The binder covers a patch of β-strands and loops on pyrimidine/purine nucleoside phosphorylase from Gallionella sp., a surface that mixes aromatic and aliphatic side chains with charged ones. It is a nanobody of 118 residues, numbered sequentially along the chain rather than by an antibody scheme. Nothing here was measured: structures and binding effects are all computational predictions.

Target sequence: MSDKFENVSVGKIANVFFDGKCVSHSVYFADGTRKTCGVIMPNSQLNFEVGVPELMEITGGTCQVKIKGESAFKTYTAGTSFKVAENSSFDIHAGADAVNYVCSFG

Starting binder: QVQLQESGGGLVQAGGSLRLSCAASGYIDEDYIMGWYRQAPGKEREFVAAIDDLGRRFYADSVKGRFTISRDNAKNTVYLQMNSLKPEDTAVYYCAAGTITNGEGDYWGQGTQVTVSS

A model of the two together, with the target as the first chain:
């Protein structure tokens, strides 16, 4: 996974969720697709209610994730990813280090 | 510019349900988040729920599991289904749209009263 996007537009105003525990910027590609590039702050336990399907790619740090319908949390580190089905949800727990991610939609 | 119009407020008994609607007119940026805030007399306005244009949903802890936010993108309308209402839910409910930045929206409706009697 490249550590840079090239030839993209970036939304200047951040998306701030969970009282600042999750922050992202939208990234717009030439083909019209949008991704978000974000961070989950250390020591955060967050629940995301998903609309369209998502691919969550972890680009930094380590987190524990439990997707709705699964029995247990699983560990994800930089270079790993998980998919979340339409209208599903996931719990994501960040430990001592911030978790960096890229989220793709659809 | 965007104008937001809330509807669906009213008086309901504890344990009951209400459905709020917020219709947006005018231009909505494709990555705007729409949502609901509420304010009870003598209290600060507080976040209730939000939904983005891709359907991600966010809830305050006090309403999670009881309220459901949804969005009809074709109509630029968001809905708040409020179930298992408690007297503590009594407030003026405001629709908001824009980037969510710690309780600020770019656009606000005039509010709709929700009163939950015990």

At the start, the binder's CDR2 loop lies against the target's strand and loop from Phe48 to Glu54, and also reaches the target's Phe17, Phe18, Arg34 and Phe105. CDR1 meets the target's Phe17, Tyr28 and Arg34, CDR3 touches the target's Ile13, and the binder's framework Lys64 hydrogen-bonds to the target's Asn47. Each round makes substitutions in the binder and is compared with the best design so far.

What follows from changing arginine 56 to phenylalanine and threonine 101 to isoleucine? In CDR2, Arg56 rests against the target's Phe48 and forms a salt bridge with its Glu54. Thr101, in CDR3, has no stable contact.

Result: The variant ranks far lower, and the model cannot place it reliably. Phenylalanine cannot pair with a carboxylate, so losing the salt bridge is a plausible cause, though both substitutions could contribute.

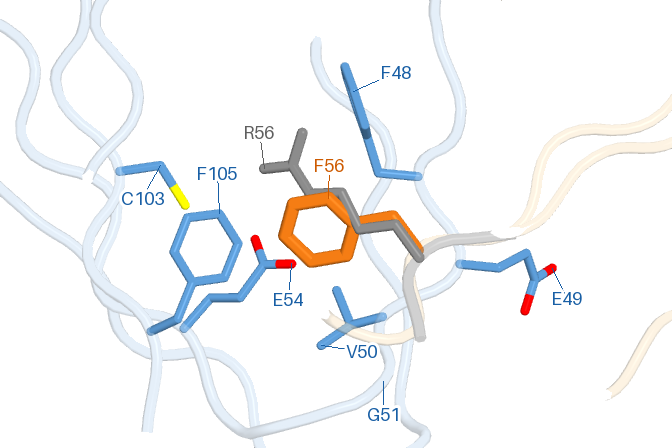
Arginine 56 to phenylalanine, overlaid on the earlier pose near the target's Phe48 and Glu54, with the old side chain gray, the new one orange and target residues blue. Each close-up shows one of several predicted models, with close polar atoms joined by dashes; the discussion ignores those that don't recur across predictions.

How does the design respond to arginine 56 to leucine and arginine 57 to glycine? Next to Arg56 and its salt bridge, Arg57 pairs with the target's Glu49 through both backbone and charge, and hydrogen-bonds to the backbone of the target's Val50.

Result: This pair is predicted to diminish binding sharply, leaving the pose uncertain. Two positive charges facing glutamates are gone, and glycine may also loosen the loop.

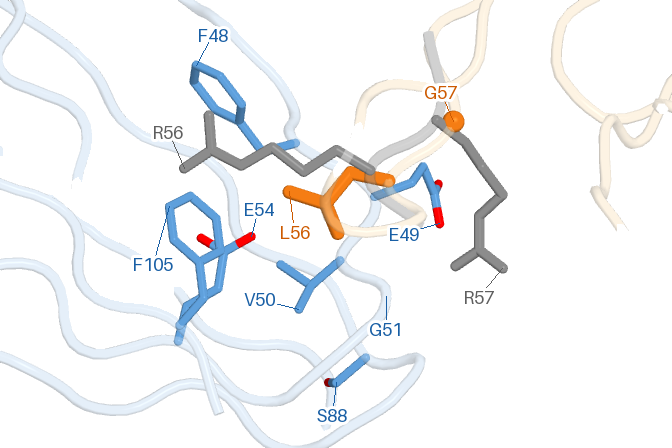
Arginine 56 to leucine and arginine 57 to glycine, overlaid on the earlier pose near the target's Phe48, Glu49 and Glu54.

What about isoleucine 33 to valine with phenylalanine 58 to arginine? Ile33 of CDR1 leans on the target's Phe17, while Phe58 of CDR2 nestles among the target's Phe17, Phe18 and Phe48.

Result: It comes out far behind in the prediction, with no dependable pose. Putting a charge into an aromatic cluster seems a likelier cause than trimming one methyl group.

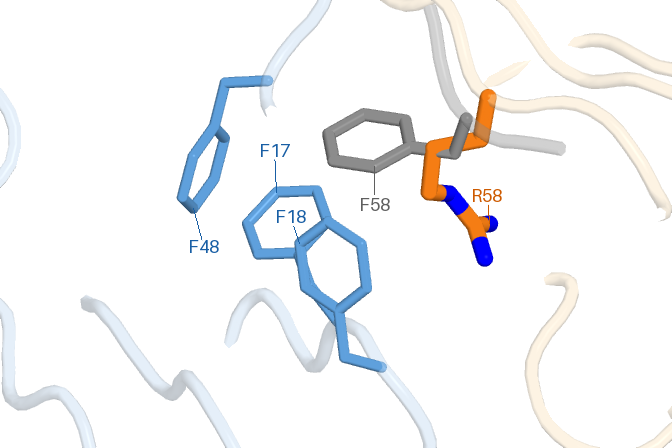
Phenylalanine 58 to arginine, with the target's Phe17, Phe18 and Phe48.

Suppose the substitutions are isoleucine 33 to leucine and isoleucine 100 to valine. Ile33 contacts the target's Phe17, and Ile100 in CDR3 just grazes the target's Val16. What happens?

Result: The ranking is essentially unchanged. Leu33 still meets the target's Phe17, and Val100 only brushes its Ile13, Ala14 and Val16. Similar hydrophobic side chains apparently do similar work here. The starting design remains the best so far.

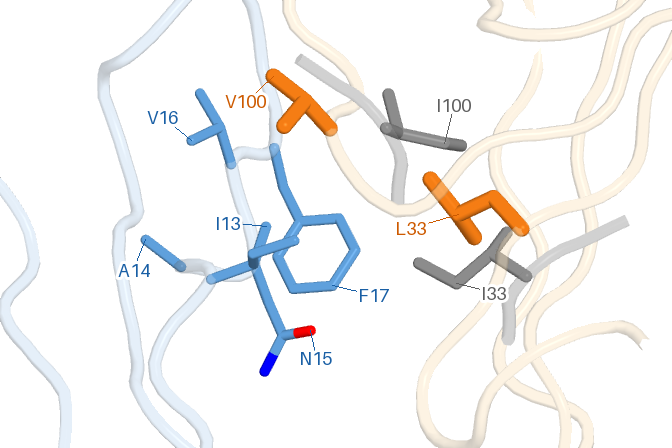
Isoleucine 33 to leucine and isoleucine 100 to valine, with the target's Ile13, Val16 and Phe17.

What is the effect of leucine 54 to phenylalanine and threonine 99 to arginine? Leu54 in CDR2 sits against the target's Arg34, Val52 and Phe105, with a backbone hydrogen bond to that valine. Thr99 in CDR3 touches the target's Ile13.

Result: The variant ranks higher, and both substitutions are carried forward. Each new residue keeps its predecessor's partners, and the binder's Arg56 now also reaches the target's Phe105. A larger, flat ring may fill the space between an arginine and a phenylalanine better, but Arg99 could share the credit.

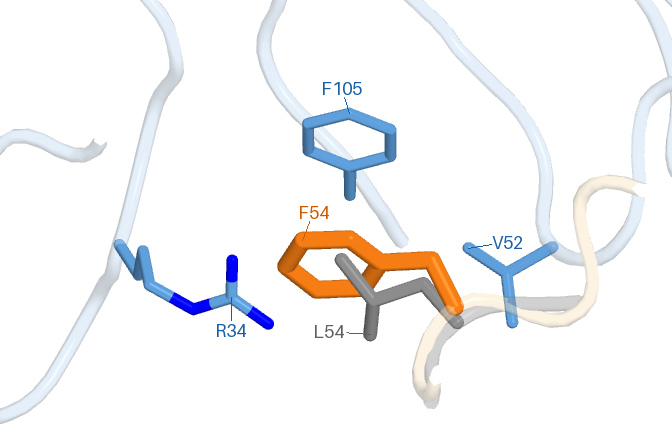
Leucine 54 to phenylalanine, with the target's Arg34, Val52 and Phe105.

How do arginine 57 to glutamine and phenylalanine 58 to asparagine fare? Arg57 lies along the target's Glu49 and bonds to its Val50 backbone, and Phe58 contacts the target's Phe17 and Phe18.

Result: They underperform badly in silico. Gln57 keeps the backbone pairing with the target's Glu49 but loses the Val50 bond. Asn58 still touches both rings, though a small polar amide probably suits them poorly. A new backbone bond from the binder's Gly55 to the target's Gly51 does not compensate.

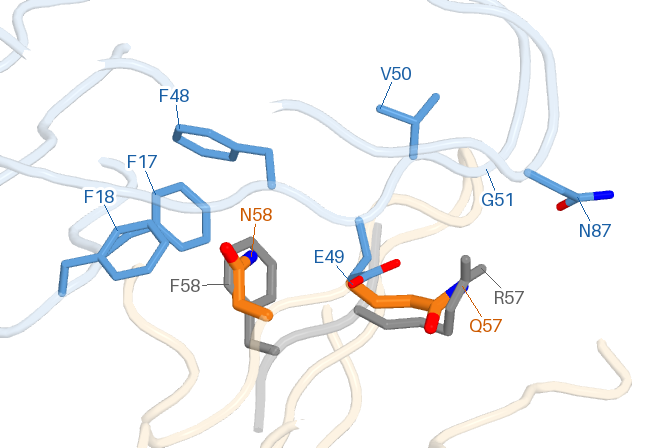
Arginine 57 to glutamine and phenylalanine 58 to asparagine, with the target's Phe17, Phe18, Glu49 and Val50.

Where do aspartate 53 to glutamate and arginine 57 to histidine leave the design? Asp53 in CDR2 forms a salt bridge with the target's Arg34, and Arg57 engages the target's Glu49 and Val50.

Result: It ranks much worse. Glu53 preserves the salt bridge, but His57 drops the bond to the target's Val50, and the binder's Lys64 lets go of the target's Asn47. Histidine, shorter and mostly neutral, probably cannot stand in for arginine.

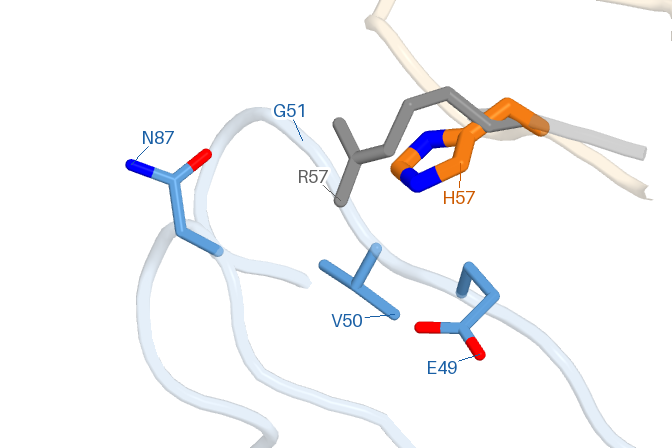
Arginine 57 to histidine, with the target's Glu49 and Val50.

What comes of arginine 56 to tyrosine with threonine 101 to valine? Arg56 lies on the target's Phe48 and Phe105 while pairing with its Glu54. Thr101 skims the target's Val16.

Result: The variant comes out behind in the prediction. Tyr56 retains both rings, adds the target's Val50 and hydrogen-bonds to its Glu54, while Val101 stays peripheral. The binder's Arg57 gains a bond to the target's Asn87, but its Phe54 slips off the target's Val52. Extra packing may not repay a lost charge pair.

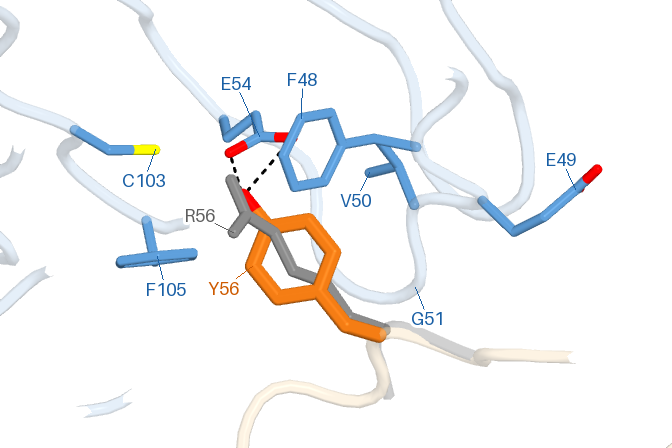
Arginine 56 to tyrosine, with the target's Phe48, Val50, Glu54 and Phe105.

What happens with aspartate 31 to glycine and aspartate 53 to arginine? Both aspartates form salt bridges with the target's Arg34, and Asp31, in CDR1, also hydrogen-bonds to the target's Tyr28.

Result: The substitutions are predicted to diminish binding. Gly31 holds nothing steadily, and Arg53 presses a positive charge against the target's Arg34. Attraction has probably turned into repulsion.

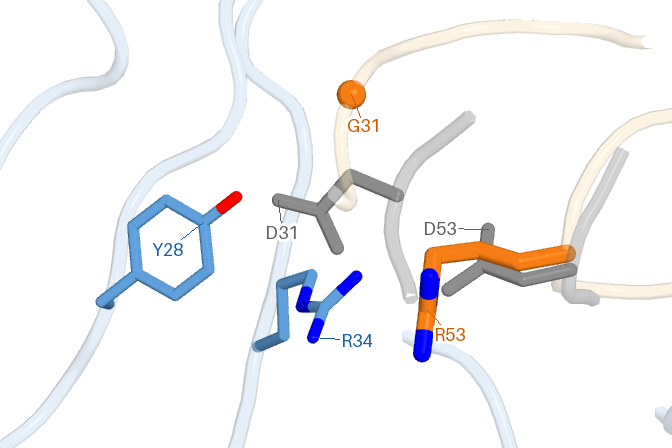
Aspartate 31 to glycine and aspartate 53 to arginine, with the target's Tyr28 and Arg34.

How does glycine 55 to asparagine combine with arginine 57 to phenylalanine? Gly55 in CDR2 lightly touches the target's Glu49, Val50 and Gly51, and Arg57 bonds to the first two.

Result: The design ranks far lower and has no trustworthy pose. A phenyl ring offers neither charge nor a side-chain hydrogen bond, and asparagine might crowd the loop.

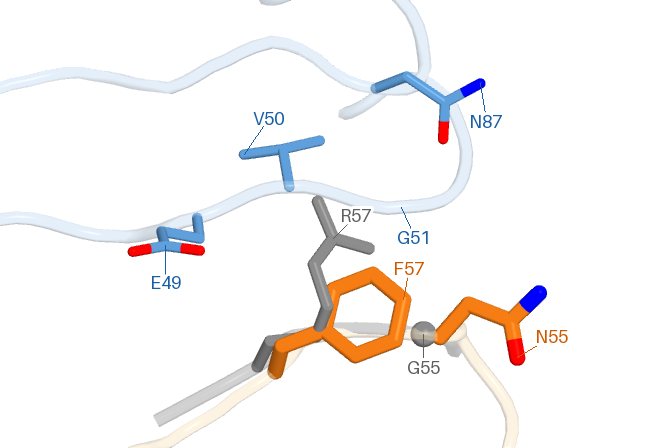
Glycine 55 to asparagine and arginine 57 to phenylalanine, with the target's Glu49, Val50 and Gly51.

What should be expected from arginine 56 to lysine and arginine 57 to isoleucine? Arg56 contacts the target's Phe48, Glu54 and Phe105, and Arg57 its Glu49 and Val50.

Result: The pair falls far behind in the prediction, without a settled pose. Lysine keeps the charge but lacks arginine's flat guanidinium group. It cannot be judged alone, since losing Arg57 could account for the whole drop.

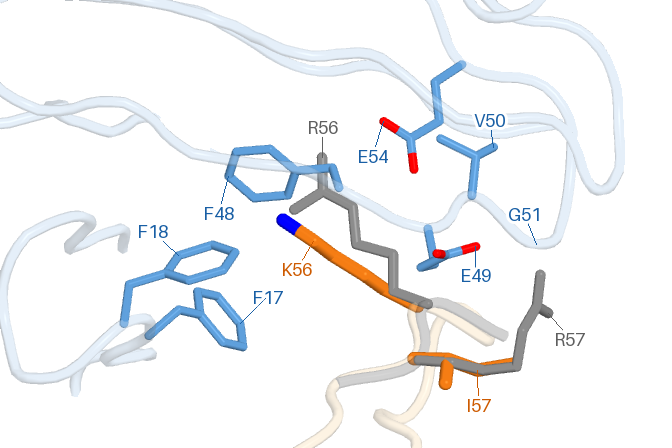
Arginine 56 to lysine and arginine 57 to isoleucine, overlaid on the earlier pose near the target's Phe48, Glu49 and Glu54.

What do isoleucine 100 to glycine and glutamate 104 to arginine do? Both lie in CDR3, and neither has a lasting contact with the target in the best design so far.

Result: The variant outperforms that design in silico and replaces it. Gly100 only grazes the target's Val16 and Phe17, and Arg104 makes no stable contact. In CDR1, Glu30 gains a salt bridge, a backbone hydrogen bond and packing with the target's Arg34. Direct contacts of the new residues do not explain the gain, so a shift in the loops may be responsible.

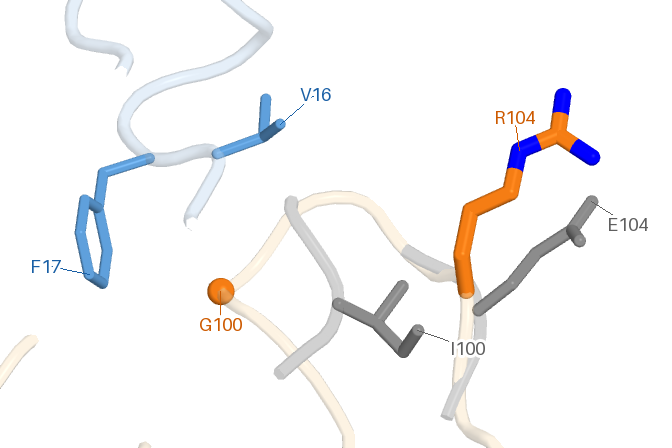
Isoleucine 100 to glycine and glutamate 104 to arginine, with the earlier binder overlaid on the variant's pose and the target's Val16 and Phe17 drawn.

What is the outcome of isoleucine 28 to leucine and glutamate 30 to isoleucine, both in CDR1? Ile28 has no regular partner, while Glu30 holds the target's Arg34.

Result: The design ranks about level and is not kept. Neither new residue engages the target, and the binder's Asp31 loses its links to the target's Ser26 and Arg34. The binder's Arg99 gains a backbone bond to the target's Val16. Either this offsets the losses or those CDR1 contacts count for little.

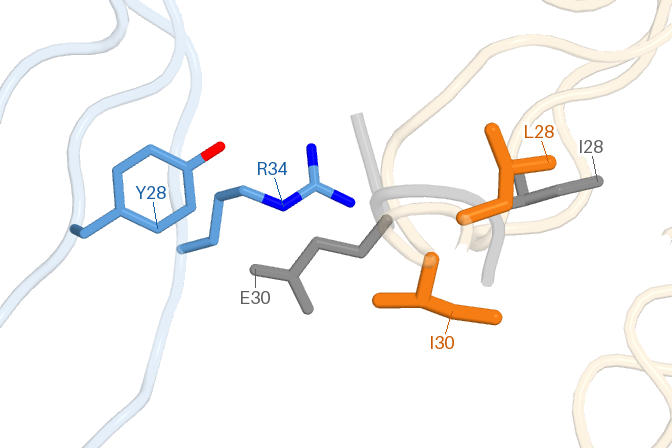
Isoleucine 28 to leucine and glutamate 30 to isoleucine, with the target's Tyr28 and Arg34.

How do aspartate 31 to tryptophan and glycine 55 to serine compare? Asp31 hydrogen-bonds to the target's Ser26 and Tyr28 and pairs with its Arg34. Gly55 skims the target's loop around Val50.

Result: The variant ranks worse. Trp31 merely rests on the target's Tyr28, the binder's Glu30 loses its backbone bond to the target's Arg34, and Ser55 skims the loop as before. A bulky ring seems a poor trade for a small polar network, though the serine may contribute.

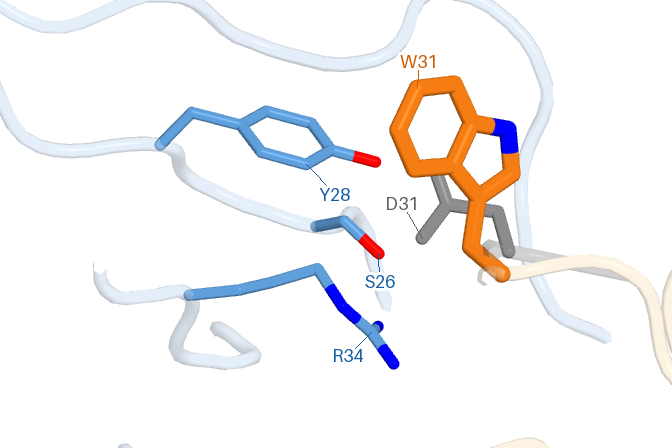
Aspartate 31 to tryptophan, with the target's Ser26, Tyr28 and Arg34.

What follows from phenylalanine 58 to isoleucine and glycine 103 to serine? Phe58 contacts the target's Phe17, Phe18 and Phe48, whereas Gly103 in CDR3 has no firm contact.

Result: Predicted binding is about the same, so neither is adopted. Ile58 reaches all three rings, and Ser103 remains unengaged. Elsewhere a few contacts fade, while the binder's Arg57 forms a salt bridge with the target's Glu49 and its Thr101 bonds to the target's Val16 backbone. Hydrophobic bulk may matter more than aromaticity at position 58.

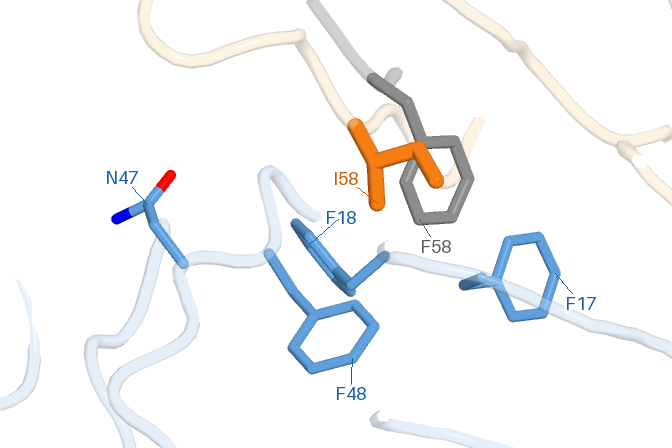
Phenylalanine 58 to isoleucine, with the target's Phe17, Phe18 and Phe48.

And if phenylalanine 58 to isoleucine is paired with glycine 105 to alanine? Phe58 occupies the same aromatic cluster, and the binder's Gly105, in CDR3, has no stable partner.

Result: The prediction is again roughly a tie, and the best design so far stands. Ile58 keeps the three rings, and Ala105 adds no contact. The binder's Arg99 bonds to the target's Val16 backbone, while its Glu30 leaves the target's Arg34, again suggesting that this pairing is dispensable.

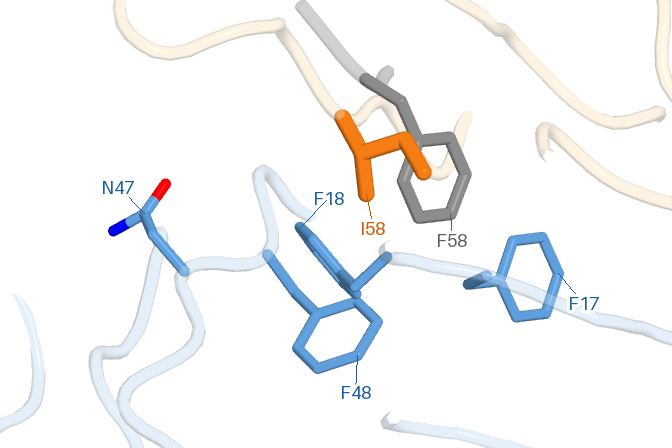
Phenylalanine 58 to isoleucine, with the target's Phe17, Phe18, Asn47 and Phe48.

What is the effect of phenylalanine 54 to glycine and arginine 56 to leucine? Phe54 fits against the target's Arg34, Val52 and Phe105, and Arg56 against its Phe48, Glu54 and Phe105.

Result: The variant underperforms in silico. Gly54 retains only the backbone bond to the target's Val52. Leu56 touches the target's Phe48 and Val50 but has no salt bridge, and the binder's Glu30 disengages. Lost packing and lost charge probably both count.

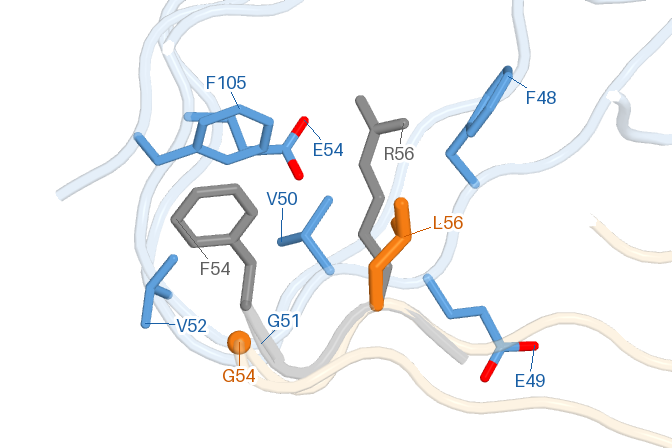
Phenylalanine 54 to glycine and arginine 56 to leucine, with the target's Phe48, Val52, Glu54 and Phe105.

How does the design fare with phenylalanine 54 to alanine and arginine 56 to phenylalanine? The old residues flank the target's Phe105, and Arg56 also pairs with the target's Glu54.

Result: It ranks much lower, and no reliable pose emerges. Alanine probably leaves a gap, while the ring at position 56 cannot answer the glutamate's charge.

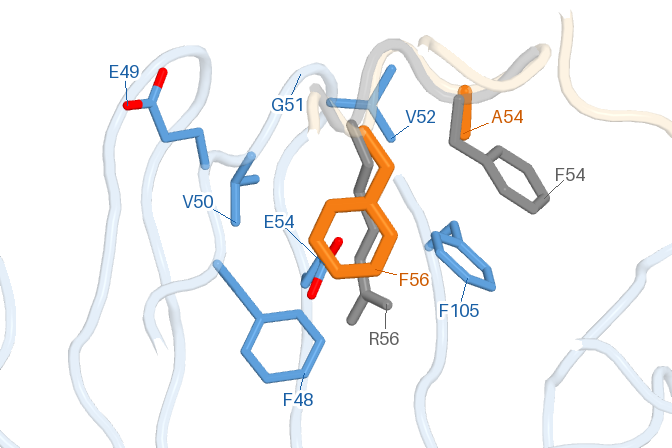
Phenylalanine 54 to alanine and arginine 56 to phenylalanine, with the target's Phe48, Val52, Glu54 and Phe105.

The best design overall carries leucine 54 to phenylalanine, threonine 99 to arginine, isoleucine 100 to glycine and glutamate 104 to arginine. It ranks far higher than the start, and its interface is predicted with confidence. There, the binder's Thr101 bonds to the backbones of the target's Val16 and Phe18, and its Asn102 rests on that valine.

Final binder: QVQLQESGGGLVQAGGSLRLSCAASGYIDEDYIMGWYRQAPGKEREFVAAIDDFGRRFYADSVKGRFTISRDNAKNTVYLQMNSLKPEDTAVYYCAAGRGTNGRGDYWGQGTQVTVSS

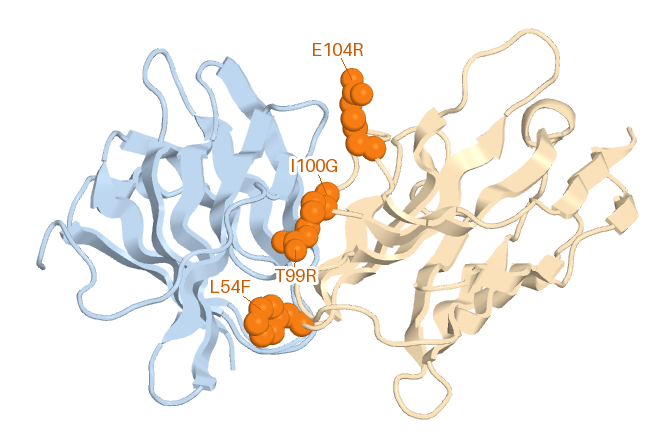
The final complex, with the target pale blue, the binder pale orange and the side chains that differ from the start as orange spheres.

The predictions favor an interface built on CDR2, although paired substitutions leave each position's share uncertain. They favor arginine at binder position 56, between the target's aromatic rings and its Glu54, and arginine at 57, along the target's Glu49 and Val50. Every variant that replaced either ranks lower. Position 54 suits a large hydrophobe, with phenylalanine in the best design, and position 58 suits phenylalanine or isoleucine against the target's Phe17, Phe18 and Phe48. Aspartates at binder positions 31 and 53 complement the target's Arg34, while Glu30 appears optional. CDR3 tolerates more variation, and the best design has Arg99, Gly100 and Arg104 there. The predictions argue against a tiny side chain at 54, a polar or charged one at 58, losing the aspartate at 31, and a positive charge at 53 facing the target's Arg34.